Designing a nanobody against a sensor histidine kinase

A tryptophan, the lone aromatic side chain in a patch of strands and loops, marks this site on a sensor histidine kinase from Actinomycetes, shown here as what may be a single domain. The binder is a 113-residue nanobody. Every structure and outcome below is a prediction from modelled interfaces, not a measurement.

Target: LRAPADALEPWPPERFEIAVDDLLDAHRSLGGTVELTRSGTPVTLSGEQANALQRALQEALSNARRHAPGAPVTATLAWHDDRVQLSVRNPLASARPAGAPGGGYGLIGMRERFESLPRGGSATVQDADGWFTLRAEAGLR

Starting nanobody: QVQLQESGGGLVQAGGSLRLSCAASGNIRSLYVMGWYRQAPGKEREFVAAIIGDTRTVYADSVKGRFTISRDNAKNTVYLQMNSLKPEDTAVYYCASFFDPYWGQGTQVTVSS

Computed backbone of the complex, before any changes:
Amino acid sequence: LRAPADALEPWPPERFEIAVDDLLDAHRSLGGTVELTRSGTPVTLSGEQANALQRALQEALSNARRHAPGAPVTATLAWHDDRVQLSVRNPLASARPAGAPGGGYGLIGMRERFESLPRGGSATVQDADGWFTLRAEAGLR
Amino acid sequence: QVQLQESGGGLVQAGGSLRLSCAASGNIRSLYVMGWYRQAPGKEREFVAAIIGDTRTVYADSVKGRFTISRDNAKNTVYLQMNSLKPEDTAVYYCASFFDPYWGQGTQVTVSS
Repeated sequence: LRAPADALEPWPPERFEIAVDDLLDAHRSLGGTVELTRSGTPVTLSGEQANALQRALQEALSNARRHAPGAPVTATLAWHDDRVQLSVRNPLASARPAGAPGGGYGLIGMRERFESLPRGGSATVQDADGWFTLRAEAGLR
Repeated sequence: QVQLQESGGGLVQAGGSLRLSCAASGNIRSLYVMGWYRQAPGKEREFVAAIIGDTRTVYADSVKGRFTISRDNAKNTVYLQMNSLKPEDTAVYYCASFFDPYWGQGTQVTVSS
């Protein structure tokens, strides 16, 4: 059977869950700690949506290892009727060099990637009150 | 919202022990990952220990074998048992909740020679 005429290769929820678990396992194999909570019922994502979320999680975990080594990372993946939201947070444990939140250019590309998704999206990074938080969302409808 | 109140700090001689307490308010999800950080004078805040759920624990290398984190869910309280204390452990100790991010006010621990 062919994919729909729009021709984006979809990711079934099982494939996306494996990709998420692989990123968590990679973080742990490098000595990191991460706890992810999930809520809602996962649905099939477009390839663009799945890639954007996967890369956001990967970048957030990589940033946590560089900027807060040893500290637990906490993440939430929440599925709603009209969107899916990823939140990744770590406490700030060491001085950061002066500069833009999140360490520069990767955030700009991430924000643009989410905003260009067919059903919209957003990505923000906040460095406030001793916490670093990435929030990303992809619209589903 | 999460609220955290530390207690149990004080002055202790090297080799001694203290138990810190962190009374927490919040729902089960908000309190699922709790931990302790410390900040010594002139230094950045550093991770000490965390407890994930009821029994999973992680420790900074500098405190492994000497410190034990635990929790009592009936009291919504997280503990840090600190044994074999060293002057290098002198710091303000902060309780933290990770999912609904919040820092406690801190409790001073001073370890004298």

Numbering runs sequentially along each chain rather than by an antibody scheme. The target's tryptophan is Trp131, and the site also includes Glu35, Pro72, Thr74, Arg89 and Pro91. Each step mutates the baseline, meaning the best nanobody so far.

1. Q: Does Phe98→Trp, in CDR3, weaken or strengthen the binder's predicted grip? A: It strengthens it, and this becomes the baseline. Phenylalanine lies against the target's Pro72, Pro91 and Trp131. Tryptophan keeps those contacts, adds packing on Thr74 and hydrogen-bonds to the Pro72 backbone, while its own backbone bond shifts from Thr74 to Arg89. The binder's Tyr37 also reaches the target's Ala71, though Phe99 leaves Glu35. A larger ring with an NH donor probably suits this spot.

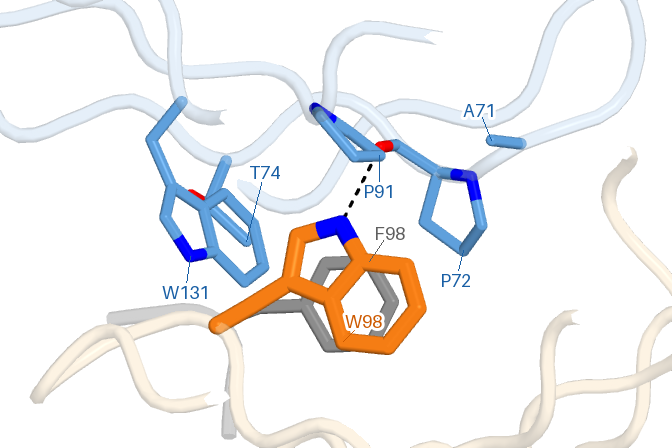
Phe98→Trp beside the target's Pro72, Pro91 and Trp131, with the old side chain gray, the new one orange and target residues blue. In every panel, a dashed line is a polar contact in that particular model; the text follows the consensus of the predictions, so the two can differ.

2. Q: What happens to predicted affinity when Val33→Thr + Arg56→Lys is introduced? A: It falls steeply, and no reliable complex emerges. In the baseline, CDR1's Val33 rests on the target's Pro72 and Thr74, and CDR2's Arg56 forms a salt bridge with Glu35. A hydroxyl in that nonpolar contact may be costly, but the two mutations cannot be separated.

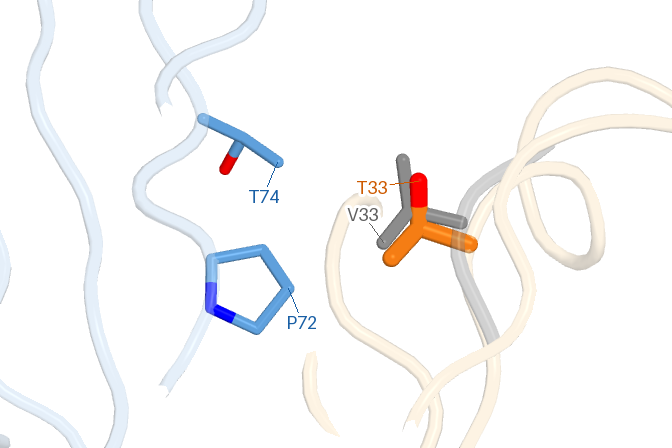
Val33→Thr with the target's Pro72 and Thr74.

3. Q: Does modelled binding survive Tyr32→Arg + Tyr102→Lys intact? A: Yes, and it improves, so both are carried forward. In CDR1, Tyr32 merely packs against the target's Glu35, whereas arginine forms a salt bridge with it. CDR3's residue 102 only grazes Trp131, before and after. The new charge pair is the likelier cause, though neither mutation is tested alone.

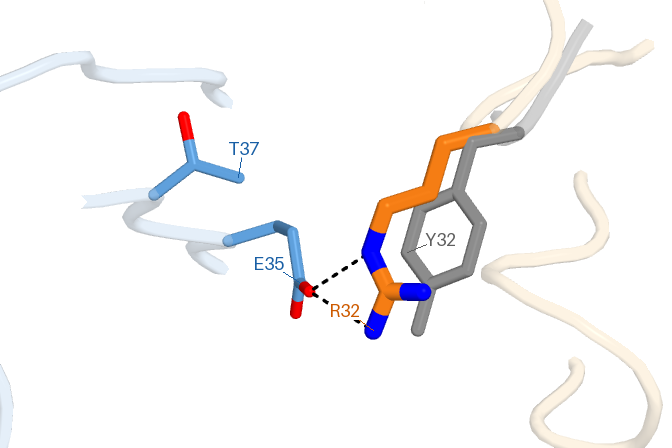
Tyr32→Arg with the target's Glu35 and Thr37.

4. Q: Is the Arg29→Tyr variant expected to bind more strongly or more weakly than the baseline? A: More weakly. Arg29, in CDR1, has no lasting contact with the target. Tyrosine settles on the target's Thr37, while the binder's Phe99 loses its contact there. One contact seems simply to replace another, which does not fully explain the decline.

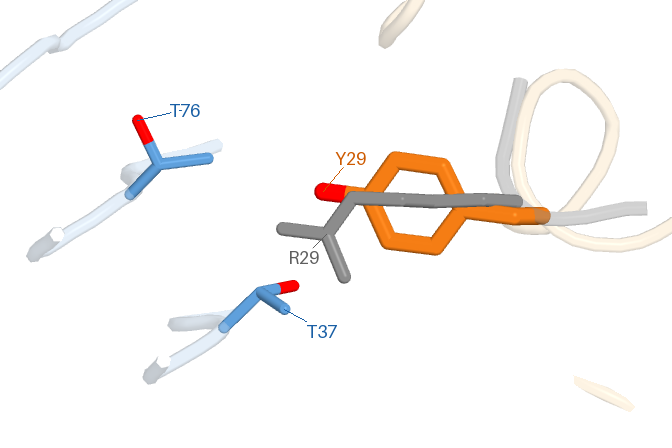
Arg29→Tyr with the target's Thr37 and Thr76.

5. Q: Is Phe99→Pro harmful or helpful to the modelled complex? A: Harmful. This CDR3 residue keeps the target's Thr74 and its backbone bond to Arg89, but gives up Glu35 and Thr37. Elsewhere in the binder, Ile52 gains Pro72, Val33 loses Glu35, and Trp98 loses its backbone bond to Arg89. Proline's constrained backbone may distort the loop next to Trp98.

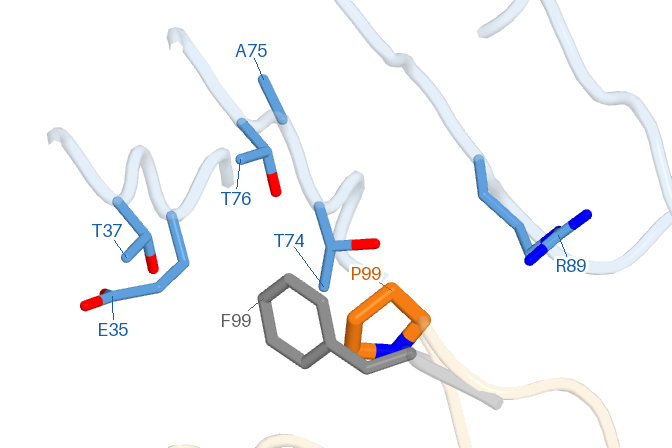
Phe99→Pro with the target's Glu35, Thr37, Thr74 and Arg89.

6. Q: Does Val33→Met loosen or tighten the predicted hold on the target? A: It loosens it greatly. Valine fits against the target's Glu35, Pro72 and Thr74, while methionine touches only Pro72. The losses spread: the binder's Ala50 leaves Pro72, Ala96 leaves Trp131, and Trp98's backbone bond to Arg89 goes. The longer side chain probably pushes the surfaces out of register.

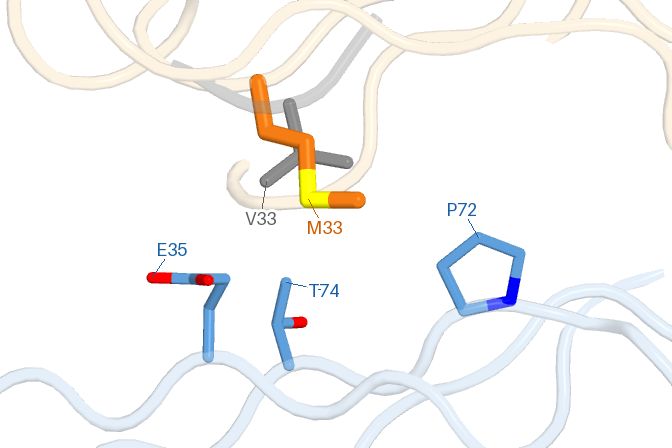
Val33→Met with the target's Glu35, Pro72 and Thr74.

7. Q: How does computed affinity respond to Arg32→Gln + Ser97→Pro? A: It drops sharply, leaving the binding position uncertain. Glutamine lacks the charge for Arg32's salt bridge to the target's Glu35. Ser97 only brushes Trp131, but proline there could bend CDR3 just before Trp98. Either change might be responsible.

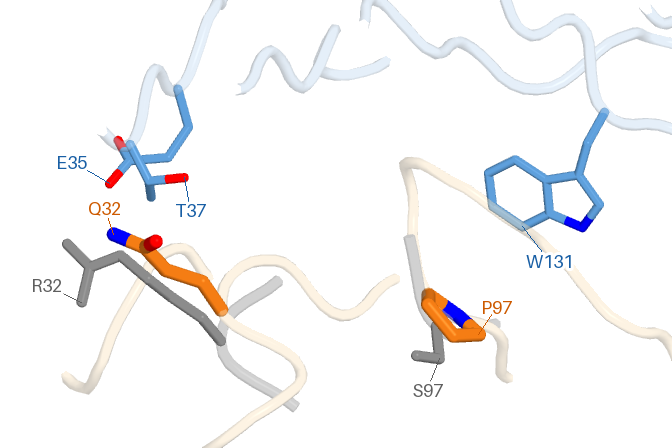
Arg32→Gln + Ser97→Pro, laid onto the baseline's pose, with the target's Glu35, Thr37 and Trp131.

8. Q: Does predicted binding come through Ile52→Tyr + Phe99→Lys intact? A: No, it weakens drastically, with no dependable docking. CDR2's Ile52 normally lies on the target's Glu35, and Phe99 covers Glu35, Thr37 and Thr74. Tyrosine may be too bulky, or lysine may be repelled by the target's Arg89.

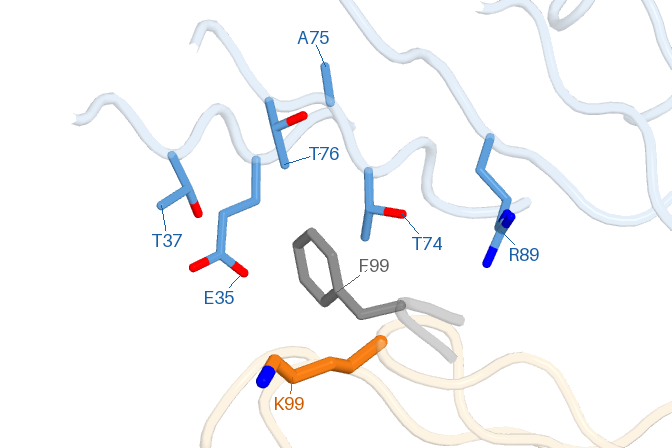
Phe99→Lys with the target's Glu35, Thr37, Thr74 and Arg89.

9. Q: Is Ala50→Pro + Ser97→Pro modelled as a stronger or weaker binder than the baseline? A: Far weaker, and its placement is unresolved. Ala50, in CDR2, sits against the target's Pro72, and Ser97 at the margin of Trp131. Proline removes a backbone NH at each position, which may disturb the nanobody's own structure.

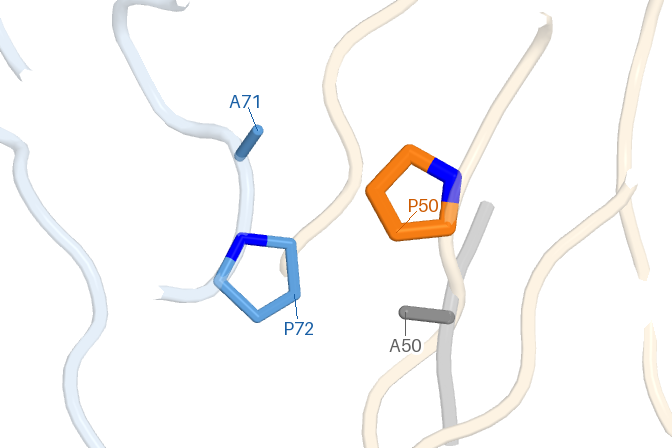
Ala50→Pro with the target's Ala71 and Pro72.

10. Q: Is Phe99→Tyr expected to harm or help the complex? A: Neither; it is roughly neutral, and the baseline stays. Tyrosine keeps the target's Thr74 and the backbone bond to Arg89, but trades packing on Glu35 and Thr37 for a hydrogen bond to Thr37. The binder's Trp103 also meets Gly130. Gains and losses appear to cancel.

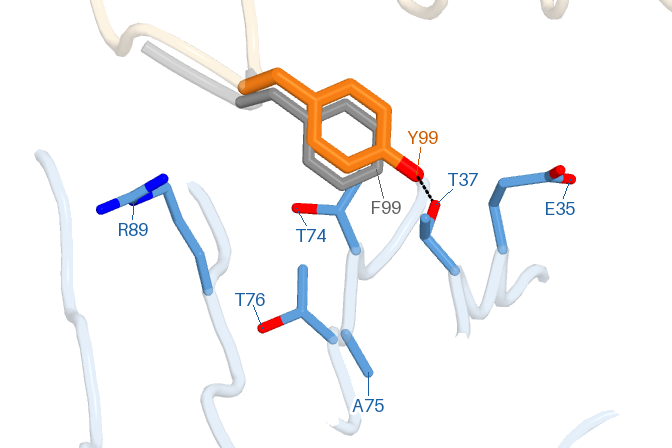
Phe99→Tyr with the target's Glu35, Thr37, Thr74 and Arg89.

11. Q: Does Trp98→Phe weaken or strengthen the computed grip? A: It weakens it. Phenylalanine still packs on the target's Pro72, Thr74, Pro91 and Trp131, but cannot hydrogen-bond to the Pro72 backbone, and its own backbone bond returns from Arg89 to Thr74. Together with step 1, this isolates tryptophan's advantage and suggests that hydrogen bonding is part of it.

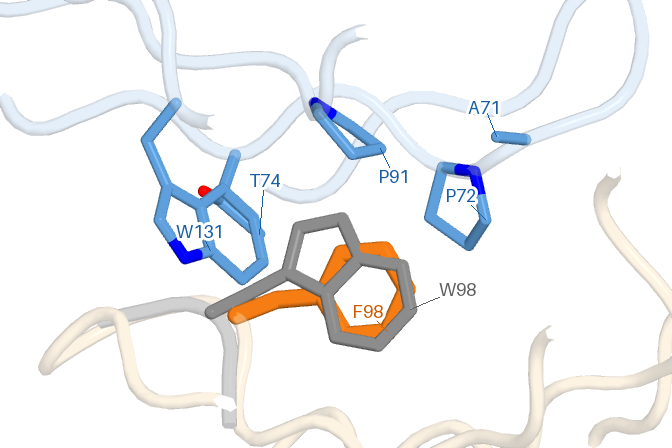
Trp98→Phe with the target's Pro72, Thr74, Pro91 and Trp131.

12. Q: What becomes of predicted affinity with Ile52→Trp + Trp98→Tyr? A: It falls a long way, and no trustworthy arrangement is found. The pair puts a large ring where Ile52 meets the target's Glu35 and shrinks the one lying among Pro72, Pro91 and Trp131. Crowding at the first and poorer fit at the second are both plausible.

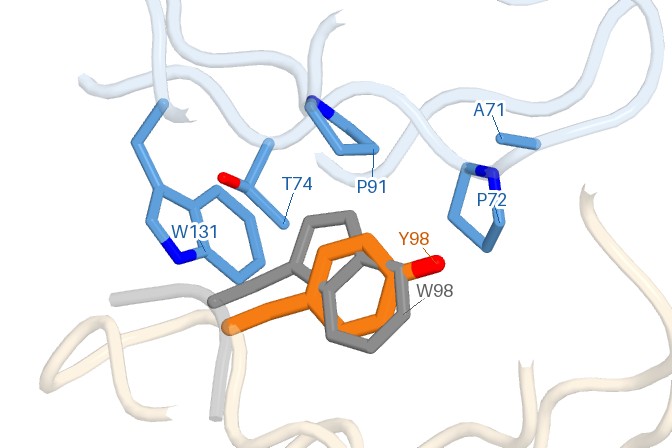
Trp98→Tyr with the target's Pro72, Thr74, Pro91 and Trp131.

13. Q: Does modelled binding withstand Arg32→Tyr + Trp98→Tyr? A: No, it weakens greatly. The salt bridge to the target's Glu35 becomes simple packing. Tyr98 retains tryptophan's packing partners but loses the hydrogen bonds to Pro72 and Arg89. The binder's Val33 also leaves Pro72, and Phe99 loses its backbone bond to Arg89. Packing alone seems a poor substitute for these polar links.

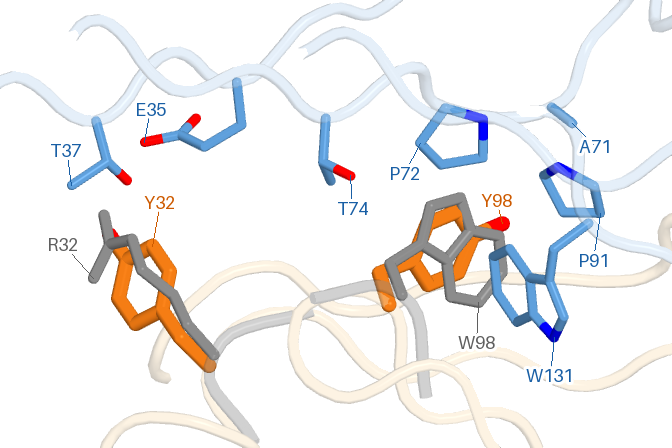
Arg32→Tyr + Trp98→Tyr with the target's Glu35, Pro72, Pro91 and Trp131.

14. Q: Is the Arg32→Tyr + Ala96→Ser variant predicted to be stronger or weaker than the baseline? A: Much weaker, without a credible bound position. Tyrosine cannot form the salt bridge to the target's Glu35, and serine adds a hydroxyl where CDR3's Ala96 meets Trp131. The starting design docks with Tyr32, so serine may contribute, though it is not isolated.

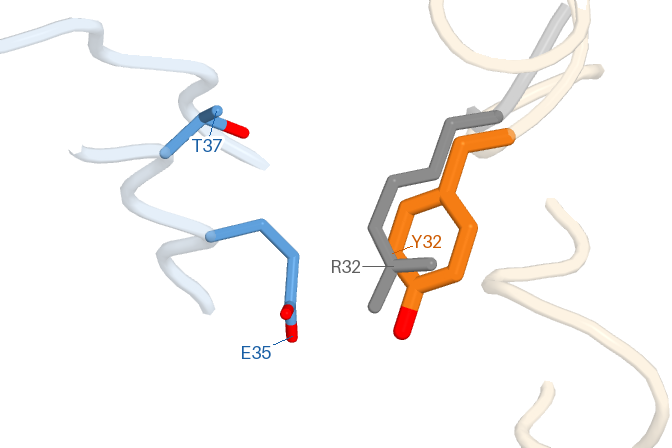
Arg32→Tyr with the target's Glu35 and Thr37.

15. Q: Does Ala50→Pro + Phe99→Met hurt or help the computed complex? A: It hurts badly. Pro50 still touches the target's Pro72, but Met99 keeps only Thr74, losing Glu35, Thr37 and the backbone bond to Arg89. The binder's Val33 leaves Glu35, while Trp103 gains a hydrogen bond to the Gly130 backbone. The broken link to Arg89 may matter, whichever mutation causes it.

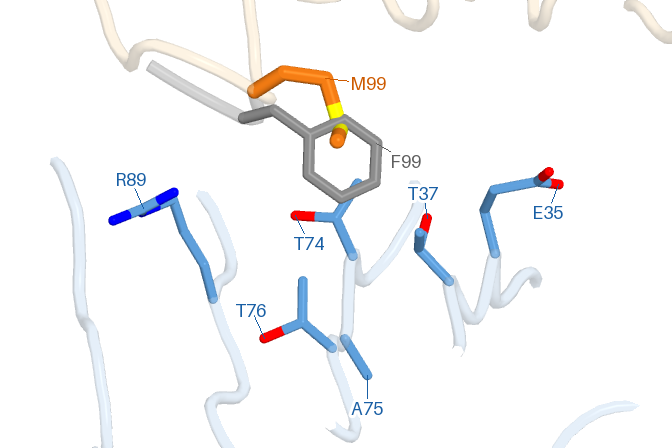
Phe99→Met with the target's Glu35, Thr37, Thr74 and Arg89.

16. Q: Does Arg56→Asn + Phe99→Ser slacken or strengthen the predicted grip? A: It strengthens it, and both join the baseline. Asn56 gives up the salt bridge to the target's Glu35 and has no steady partner. Ser99 sheds phenylalanine's packing, keeping just the backbone bond to Arg89, and the binder's Ile52 gains Pro72. These contacts do not readily explain the improvement. With Arg32 already paired to Glu35, another arginine may be redundant.

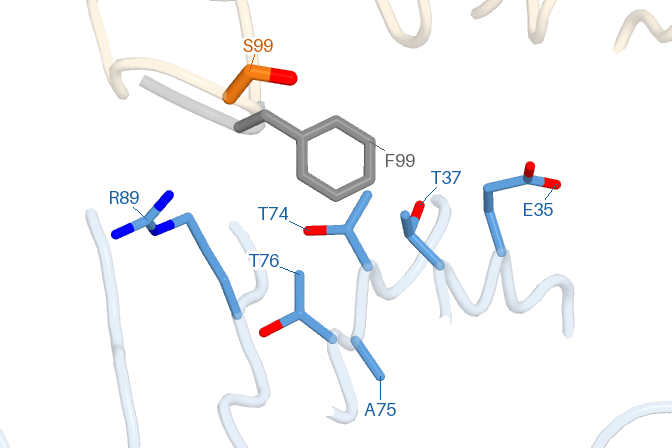
Phe99→Ser with the target's Glu35, Thr37, Thr74 and Arg89.

17. Q: What happens to expected affinity when Ser99→Glu + Asp100→Ile is introduced? A: It falls steeply. Glu99 keeps the backbone bond to the target's Arg89, and isoleucine loses only Asp100's faint touch on that residue. So small a change in contacts leaves the drop unexplained, though moving the negative charge along CDR3, perhaps toward the target's Glu35, could be unfavorable.

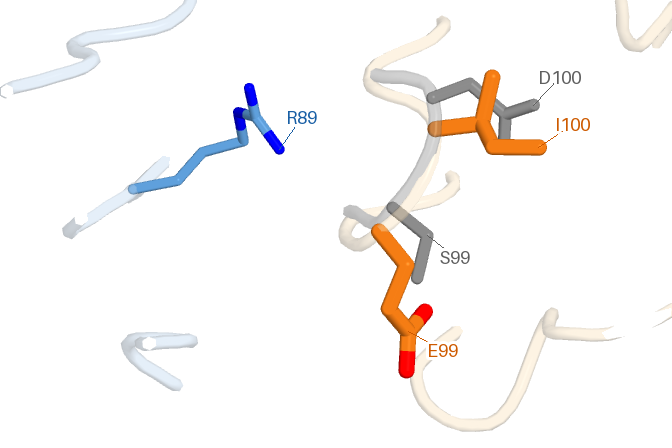
Ser99→Glu + Asp100→Ile with the target's Arg89.

18. Q: On this baseline, does predicted binding survive Arg32→Tyr + Trp98→Tyr intact? A: No, it weakens. This time Tyr98 reproduces tryptophan's contacts, including the hydrogen bonds to the target's Pro72 and Arg89. However, the Glu35 salt bridge again becomes packing, and the binder's Val33 and Ile52 both leave Pro72. The preserved bonds may be why the loss is milder than in step 13.

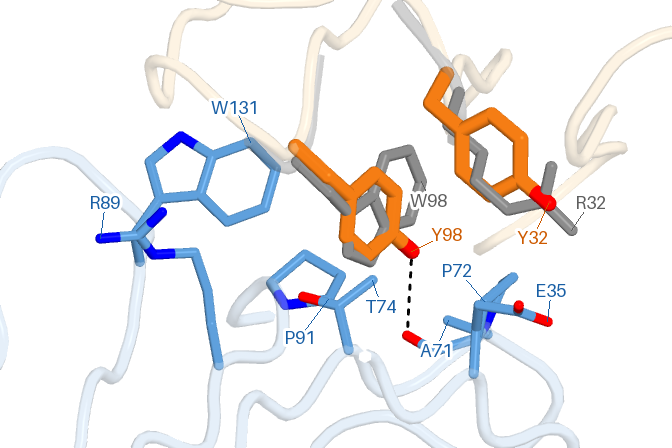
Arg32→Tyr + Trp98→Tyr with the target's Glu35, Pro72, Arg89 and Trp131.

The best design overall comes from step 16 and carries Tyr32→Arg + Arg56→Asn + Phe98→Trp + Phe99→Ser + Tyr102→Lys. It is predicted to bind far better than the start, with a confidently modelled interface.

Final nanobody: QVQLQESGGGLVQAGGSLRLSCAASGNIRSLRVMGWYRQAPGKEREFVAAIIGDTNTVYADSVKGRFTISRDNAKNTVYLQMNSLKPEDTAVYYCASWSDPKWGQGTQVTVSS

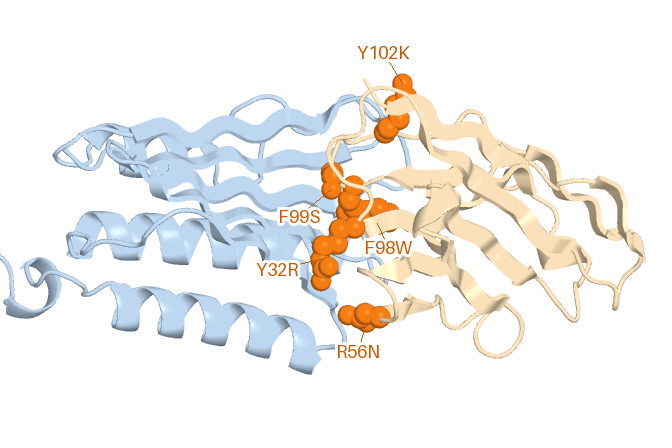
The whole final complex, with the target pale blue, the binder pale orange and side chains that differ from the start as orange spheres.

For this target, the predictions favor tryptophan at binder position 98, packed among the target's Pro72, Thr74, Pro91 and Trp131 and hydrogen-bonded to the Pro72 backbone. They favor arginine at 32 opposite Glu35, although its effect is never isolated, and backbone bonds from 98 and 99 to Arg89. Position 99 needs no ring: serine serves when accompanied by Asn56.

Compact nonpolar side chains complete the favored fit, with the binder's Val33, Ala50 and Ile52 around the target's Pro72, and Ala96 and Pro101 against Trp131. The framework adds Tyr37, Phe47 and Trp103 across the target's Pro72, Pro91 and Trp131, though these go untested.

The predictions argue against methionine at 33, proline at 99, phenylalanine at 98 and tyrosine at 29. On the weaker evidence of paired mutations, they also disfavor proline at 50 or 97, large rings at 52, hydroxyls at 33 or 96, tyrosine at 98 and charged side chains at 99.